Designing a minibinder for a putative oxalocrotonate tautomerase

The target, a putative oxalocrotonate tautomerase from Pleosporomycetidae: MPLWMIYHPPTAFNSQATKTALAQAITKIYTAANLPPFYVNVLFVPIQPTSFFIGGIPRPSAPSPTAAPGPESSVPFIRITIQNIARTLPNEEIRDRFLGRIDETLKPFVQDMGYDCEYSVEETRRDLWKIDGLVPPMPGTEAEQLWTRENKSSKFEPEKGGLEKGNPWNGEKLEKL

The starting binder, 68 residues long: SLSEFERFLSSDDGSSPRARWARLRRLPRSLSPDEKLEFQQRALRRLDDRIEARRRNGGDDDLDFFFF

Backbone model:
Amino acid sequence: MPLWMIYHPPTAFNSQATKTALAQAITKIYTAANLPPFYVNVLFVPIQPTSFFIGGIPRPSAPSPTAAPGPESSVPFIRITIQNIARTLPNEEIRDRFLGRIDETLKPFVQDMGYDCEYSVEETRRDLWKIDGLVPPMPGTEAEQLWTRENKSSKFEPEKGGLEKGNPWNGEKLEKL
Amino acid sequence: SLSEFERFLSSDDGSSPRARWARLRRLPRSLSPDEKLEFQQRALRRLDDRIEARRRNGGDDDLDFFFF
Repeated sequence: MPLWMIYHPPTAFNSQATKTALAQAITKIYTAANLPPFYVNVLFVPIQPTSFFIGGIPRPSAPSPTAAPGPESSVPFIRITIQNIARTLPNEEIRDRFLGRIDETLKPFVQDMGYDCEYSVEETRRDLWKIDGLVPPMPGTEAEQLWTRENKSSKFEPEKGGLEKGNPWNGEKLEKL
Repeated sequence: SLSEFERFLSSDDGSSPRARWARLRRLPRSLSPDEKLEFQQRALRRLDDRIEARRRNGGDDDLDFFFF
């Protein structure tokens, strides 16, 4: 359900243990809100500095003697894109709490490491979303509680997931034609 | 060192914001991967403790922001 794409130079997040700690901390943001853990996708995407331009300058790269005022080009830049599929932030207070939780979670891995960072959050439509060929159950339903307990998808009667009966996208197996 | 880094983050030494930021960009480079991880794990434990305290004192902000 949430997808985090973490674009970073190879010198940032350069141990498996660091990636694991950050990915698990990100997962806790959403499991604290009762999402199944397996909904949370975190992808670390290393990008060579020669392909990673911020303000037209590779990051990190050797400082230029003629550089204009601004951030040092030798500082790694972290770019994060976040898709919160089928969830919305209903008001500014809740938005600020969510962004604050992101900031607190990232701080020991990004700000405290001296990295520059930009992240953005997109909200996407529920009706364009499938997991393992299934339309996922609505929040708080019996089927979602089962998916949380088992930490995997499984078929369910549509009414137990708050879904309409007979929807061809509710995980019906495609027959070979 | 990890102790030096943590003292820097938790203290106000009176330096300018520019000077403080310059040190922050350099100090982590002296930490080993294991020291960075230890710092990060300690910080996450402190975050968990703050979240738990907020839940006991007001109770509701962690559960509300992911509906619909």

The site is largely helical. The binder's first two helices meet target Asp112 and Met113, its third runs from Pro108 and Phe109 toward Lys28 and Arg101, and its tail reaches Ile94 and Phe98. Every structure and binding effect here, however plausible, is computed rather than measured. Each mutant is built on the running best and compared with it, and all replacements are in the binder.

What does P28F+I51L+F67Q do? Computed binding goes down. Phe28 in helix 2 and Leu51 in helix 3 keep their predecessors' partners, target Met113 and Arg101. Gln67 adds backbone hydrogen bonding to target Thr88, which Phe67 only brushed. However, binder Phe5 and Leu24 lose target Asp112, and Arg25 loses Val75. Those losses may outweigh the gain, though no single replacement can be blamed.

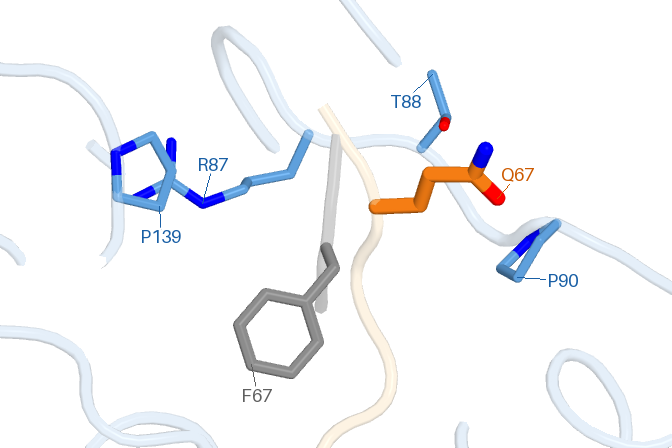
F67Q near target Arg87, Thr88 and Pro90, with the old side chain gray, the new one orange and the target blue. Here and below, any dashes link polar atoms that lie close in one sampled model; the text counts only contacts that most of the models share.

How does F39L+R54D+F66W fare? It comes out behind in the prediction. In helix 3, Leu39 gives up the ring's contacts with target Pro108, Asp112 and Met113, and Asp54 cannot keep arginine's salt bridge to target Glu104. In the tail, Trp66 trades target Tyr30, Ala33 and Phe98 for Leu89, Pro90 and Ile94. Any of these changes could contribute.

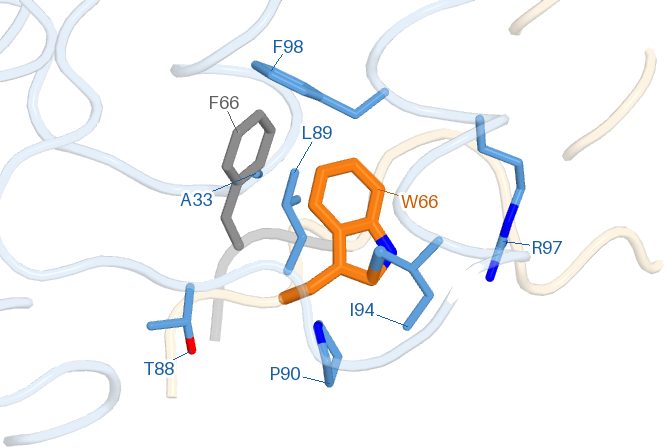
F66W among target Ala33, Leu89, Pro90, Ile94 and Phe98.

What about F66L alone? Predicted binding is about the same, so Phe66 stays. Leucine loses target Tyr30 but still touches Ala33 and Phe98, suggesting that a smaller hydrophobic side chain can do much of the ring's job.

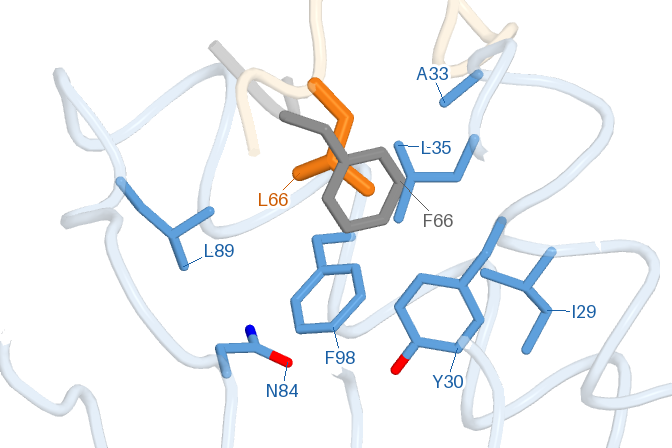
F66L near target Tyr30, Ala33 and Phe98.

What happens with P28A? Computed binding goes up, and this becomes the running best. Alanine touches target Met113 just as proline did. Elsewhere, binder Arg25, Phe65 and Phe66 gain target Gly114, Arg101 and Asn84, respectively, while Phe68 loses a hydrogen bond to Thr88. Proline lacks the backbone NH that helices use for hydrogen bonding, so a small, helix-friendly residue may let helix 2 settle better.

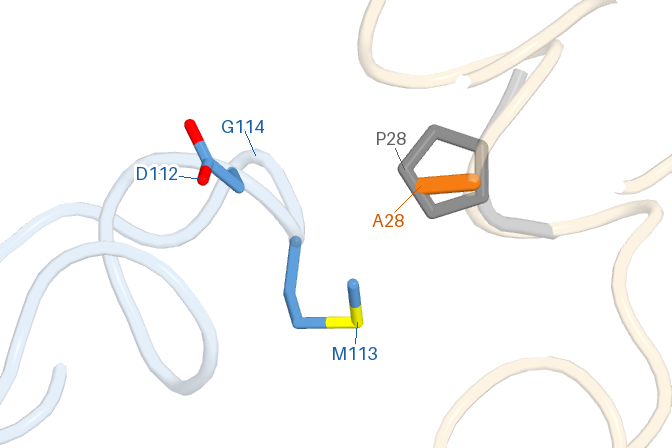
P28A beside target Asp112, Met113 and Gly114.

Where does L9M+R55L+L63I land? It finishes about level in the prediction and is not kept. Met9 in helix 1 and Ile63 in the tail are conservative swaps that retain target Asp112 and Ala32. Leu55 in helix 3 has no stable partner, but Arg55 only grazed Ala32. Binder Asp62 loses a salt bridge to target Arg101 with no evident net cost.

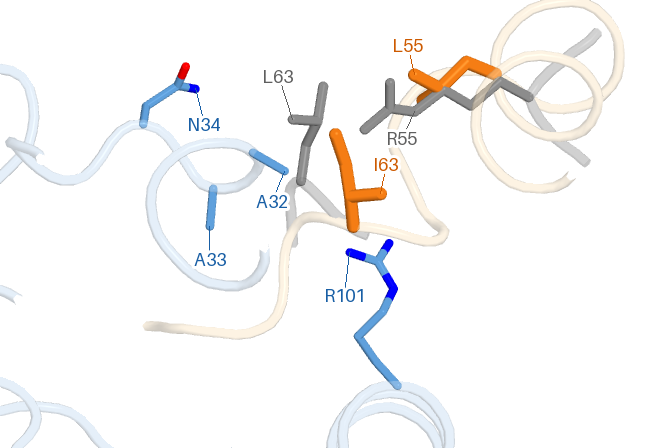
L63I and R55L near target Ala32, Ala33 and Asn34.

And Q40F+L47Q+F68N? This mutant comes out ahead in the prediction and becomes the running best. In helix 3, Gln40 hydrogen-bonded to the backbone of target Pro108. Phe40 gives that up but keeps Pro108 and Phe109 and adds Thr18 and Met113, a mostly nonpolar patch that should suit a ring. Leu47 lay against target Glu104, whereas Gln47 meets Lys28 and hydrogen-bonds to the backbone of Ala25. At the tail's tip, Asn68 hydrogen-bonds to the backbone of target Thr88, where Phe68 only skimmed nearby residues. Each change makes chemical sense, but the credit is shared.

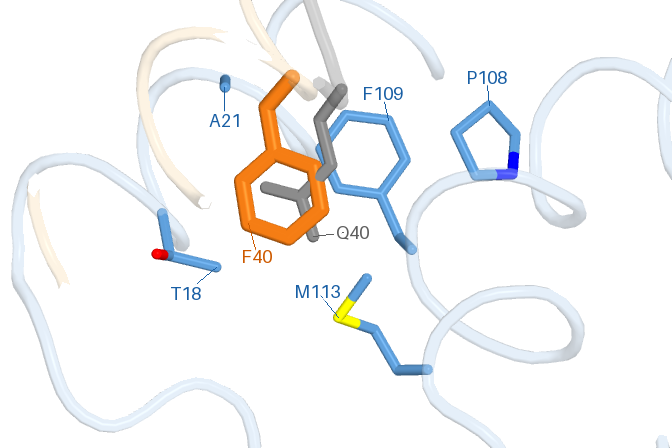
Q40F among target Thr18, Pro108, Phe109 and Met113.

What follows from F40T+D60Y+N68Y? Computed binding goes down sharply. The shorter Thr40 keeps target Pro108 and Phe109 but loses Thr18 and Met113. In the tail, Tyr60 forfeits aspartate's salt bridge to target Arg101, and Tyr68 loses the hydrogen bond to Thr88. The fall probably reflects some mix of these losses.

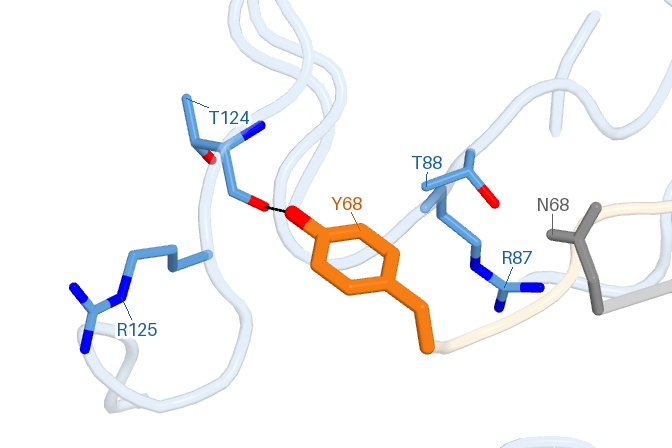
N68Y near target Arg87 and Thr88, with the old binder laid onto the new pose.

What is the effect of F67L? Predicted binding hardly moves, and Phe67 stays. Either side chain makes only glancing contact with target Pro139, so this tail position seems to contribute little.

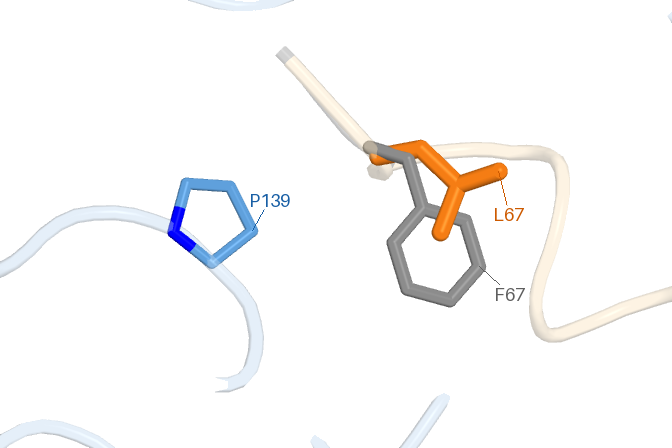
F67L beside target Pro139.

How about F40A+D64S+F65W? It comes out far behind in the prediction. Ala40 retains only target Phe109, and binder Gln47 loses its hydrogen bond to Ala25. In the tail, Ser64 drops aspartate's salt bridge to target Arg97 and its contact with Ile94. The bulkier Trp65 keeps Ile94 and Phe98 but loses Arg97 and Arg101. Like the Thr40 mutant, this one shrinks position 40 and removes a tail acid, so those effects cannot be separated.

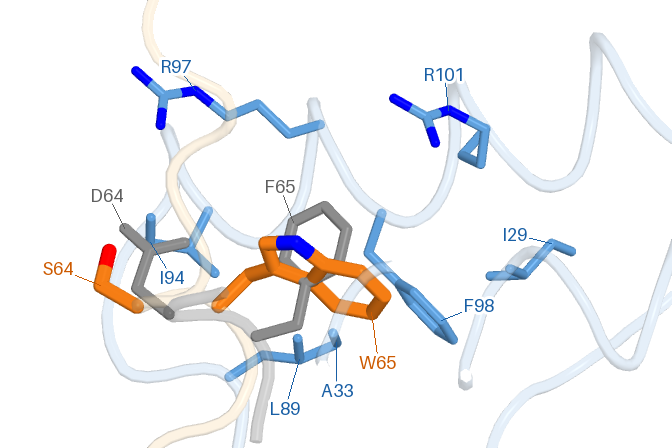
F65W and D64S near target Ile94, Arg97, Phe98 and Arg101.

What does R50H bring? Computed binding is essentially unchanged, and Arg50 stays in helix 3. The shorter, usually neutral histidine loses the salt bridge to target Glu104. That pairing may be dispensable because binder Arg54 also serves Glu104.

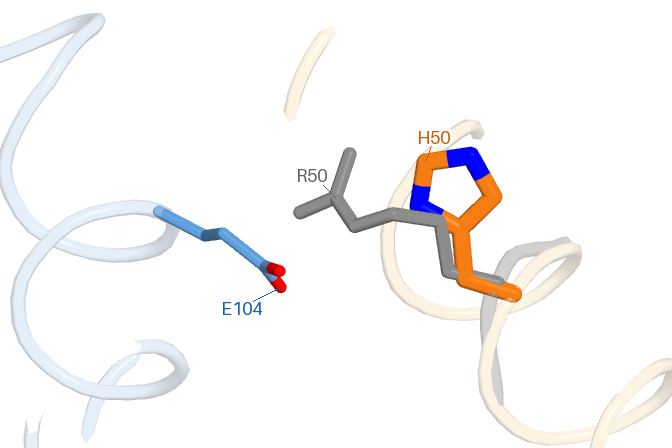
R50H near target Glu104.

How does F66Y compare? The prediction is roughly a tie, so Phe66 remains. Tyrosine keeps target Arg87 and Phe98 and hydrogen-bonds to Asn84 and Glu123, but leaves Met1, Tyr30, Ala33 and Leu35. The new polar contacts may simply offset the lost hydrophobic ones.

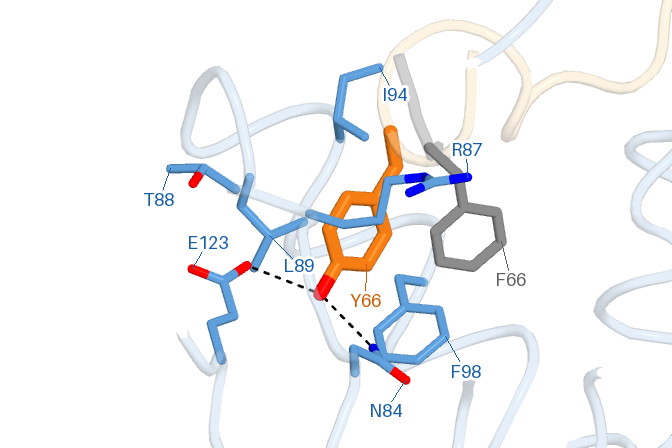
F66Y among target Asn84, Arg87, Phe98 and Glu123.

What comes of L37S? Predicted binding holds about steady, and the replacement is not adopted. Leu37 in helix 3 rests against target Ala17, which the small, polar serine scarcely reaches. This contact appears to be peripheral.

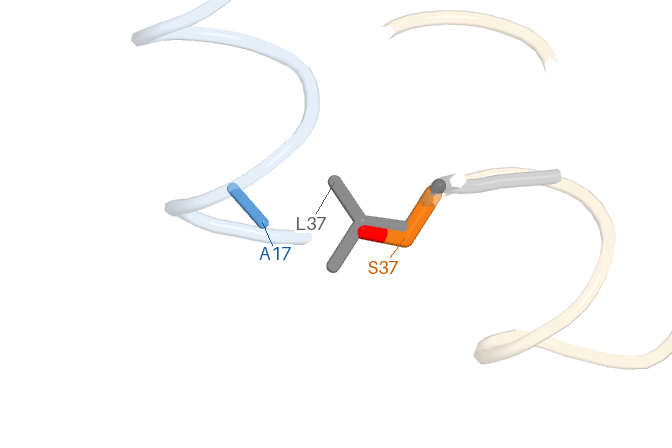
L37S beside target Ala17.

Where does L24T+I51W+N68F leave things? Computed binding goes down. Thr24 in helix 2 keeps target Asp112, and Trp51 adds Arg101 to isoleucine's contact with Ala32. Phe68 loses asparagine's hydrogen bond to target Thr88, while binder Lys36, Asp62 and Leu63 also shed contacts. This fits a preference for asparagine over a ring at position 68, without isolating it.

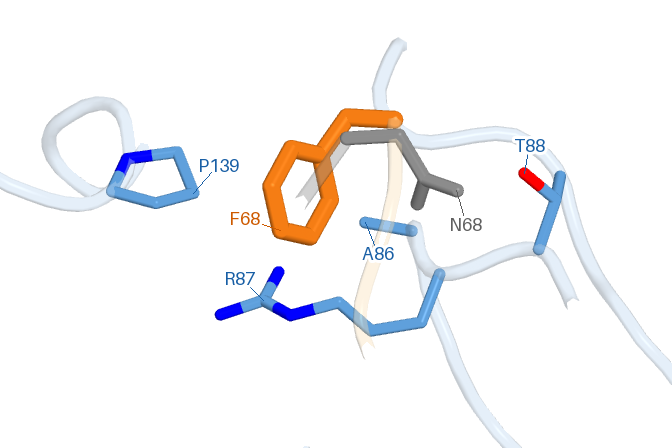
N68F near target Arg87 and Thr88.

What does L24R do by itself? It makes no real difference in the prediction, so Leu24 stays. Arginine keeps target Asp112 and adds Gly114, but shows no salt bridge to the acid. Target Glu72 merely switches partners, from binder Arg25 to Arg18.

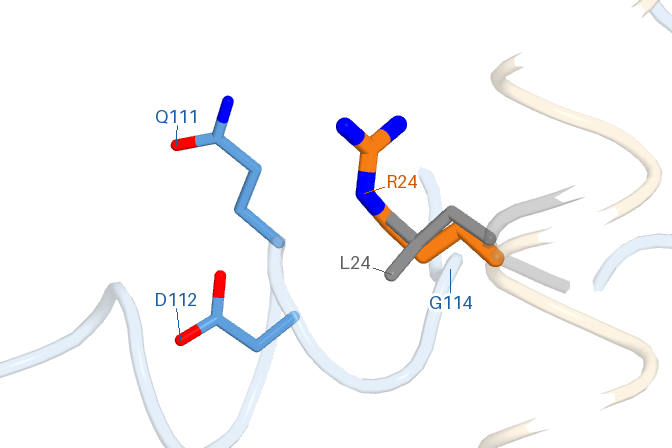
L24R near target Asp112 and Gly114.

What happens with F40Y? Computed binding stays about where it was, and Phe40 is retained. Tyrosine covers the same target residues, Thr18, Pro108, Phe109 and Met113, with no new hydrogen bond. The ring seems to be what counts, with the hydroxyl simply tolerated.

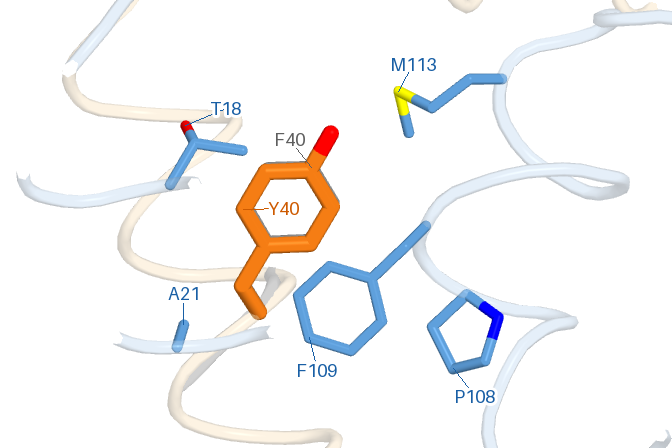
F40Y among target Thr18, Pro108, Phe109 and Met113.

The overall best carries P28A+Q40F+L47Q+F68N. It comes out far ahead of the starting binder in the prediction, with a confidently modelled interface.

Its sequence: SLSEFERFLSSDDGSSPRARWARLRRLARSLSPDEKLEFFQRALRRQDDRIEARRRNGGDDDLDFFFN

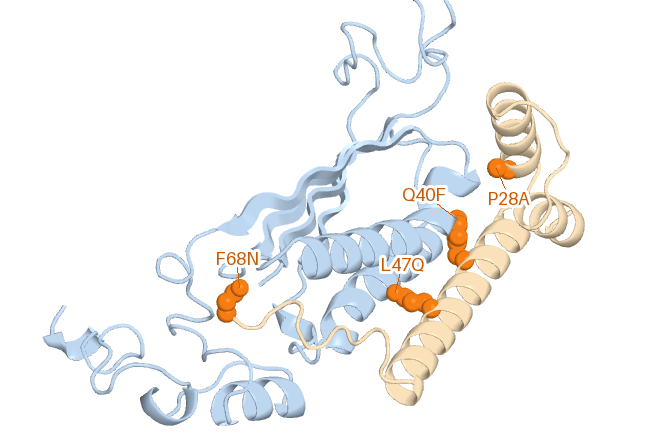
The final complex, with the target pale blue, the binder pale orange and the side chains that differ from the start as orange spheres.

So what does this target want? The predictions favor alanine over proline at binder position 28, the only gain traced to a single replacement. They favor an aromatic ring at 40, either phenylalanine or tyrosine, next to Phe39 on the patch around target Pro108 and Met113. Amides at 47 and 68 suit the target backbone at Ala25 and Thr88, though their support comes from combined replacements.

Further along, the favored design pairs binder Asp48 with target Lys28, Arg54 with Glu104, and Asp60, Asp62 and Asp64 with Arg101 or Arg97. Binder Phe65 and Phe66 cover target Phe98, with leucine or tyrosine also acceptable at 66. Positions 24, 37, 50 and 67 each tolerate a single replacement.

The changes to avoid, all seen only in combination, are shrinking 39 or 40, reversing the charge at 54, removing the acid at 60 or 64, putting tryptophan at 65 or 66, and ending the tail with a ring. The largest predicted losses come when a small residue at 40 accompanies a disrupted tail.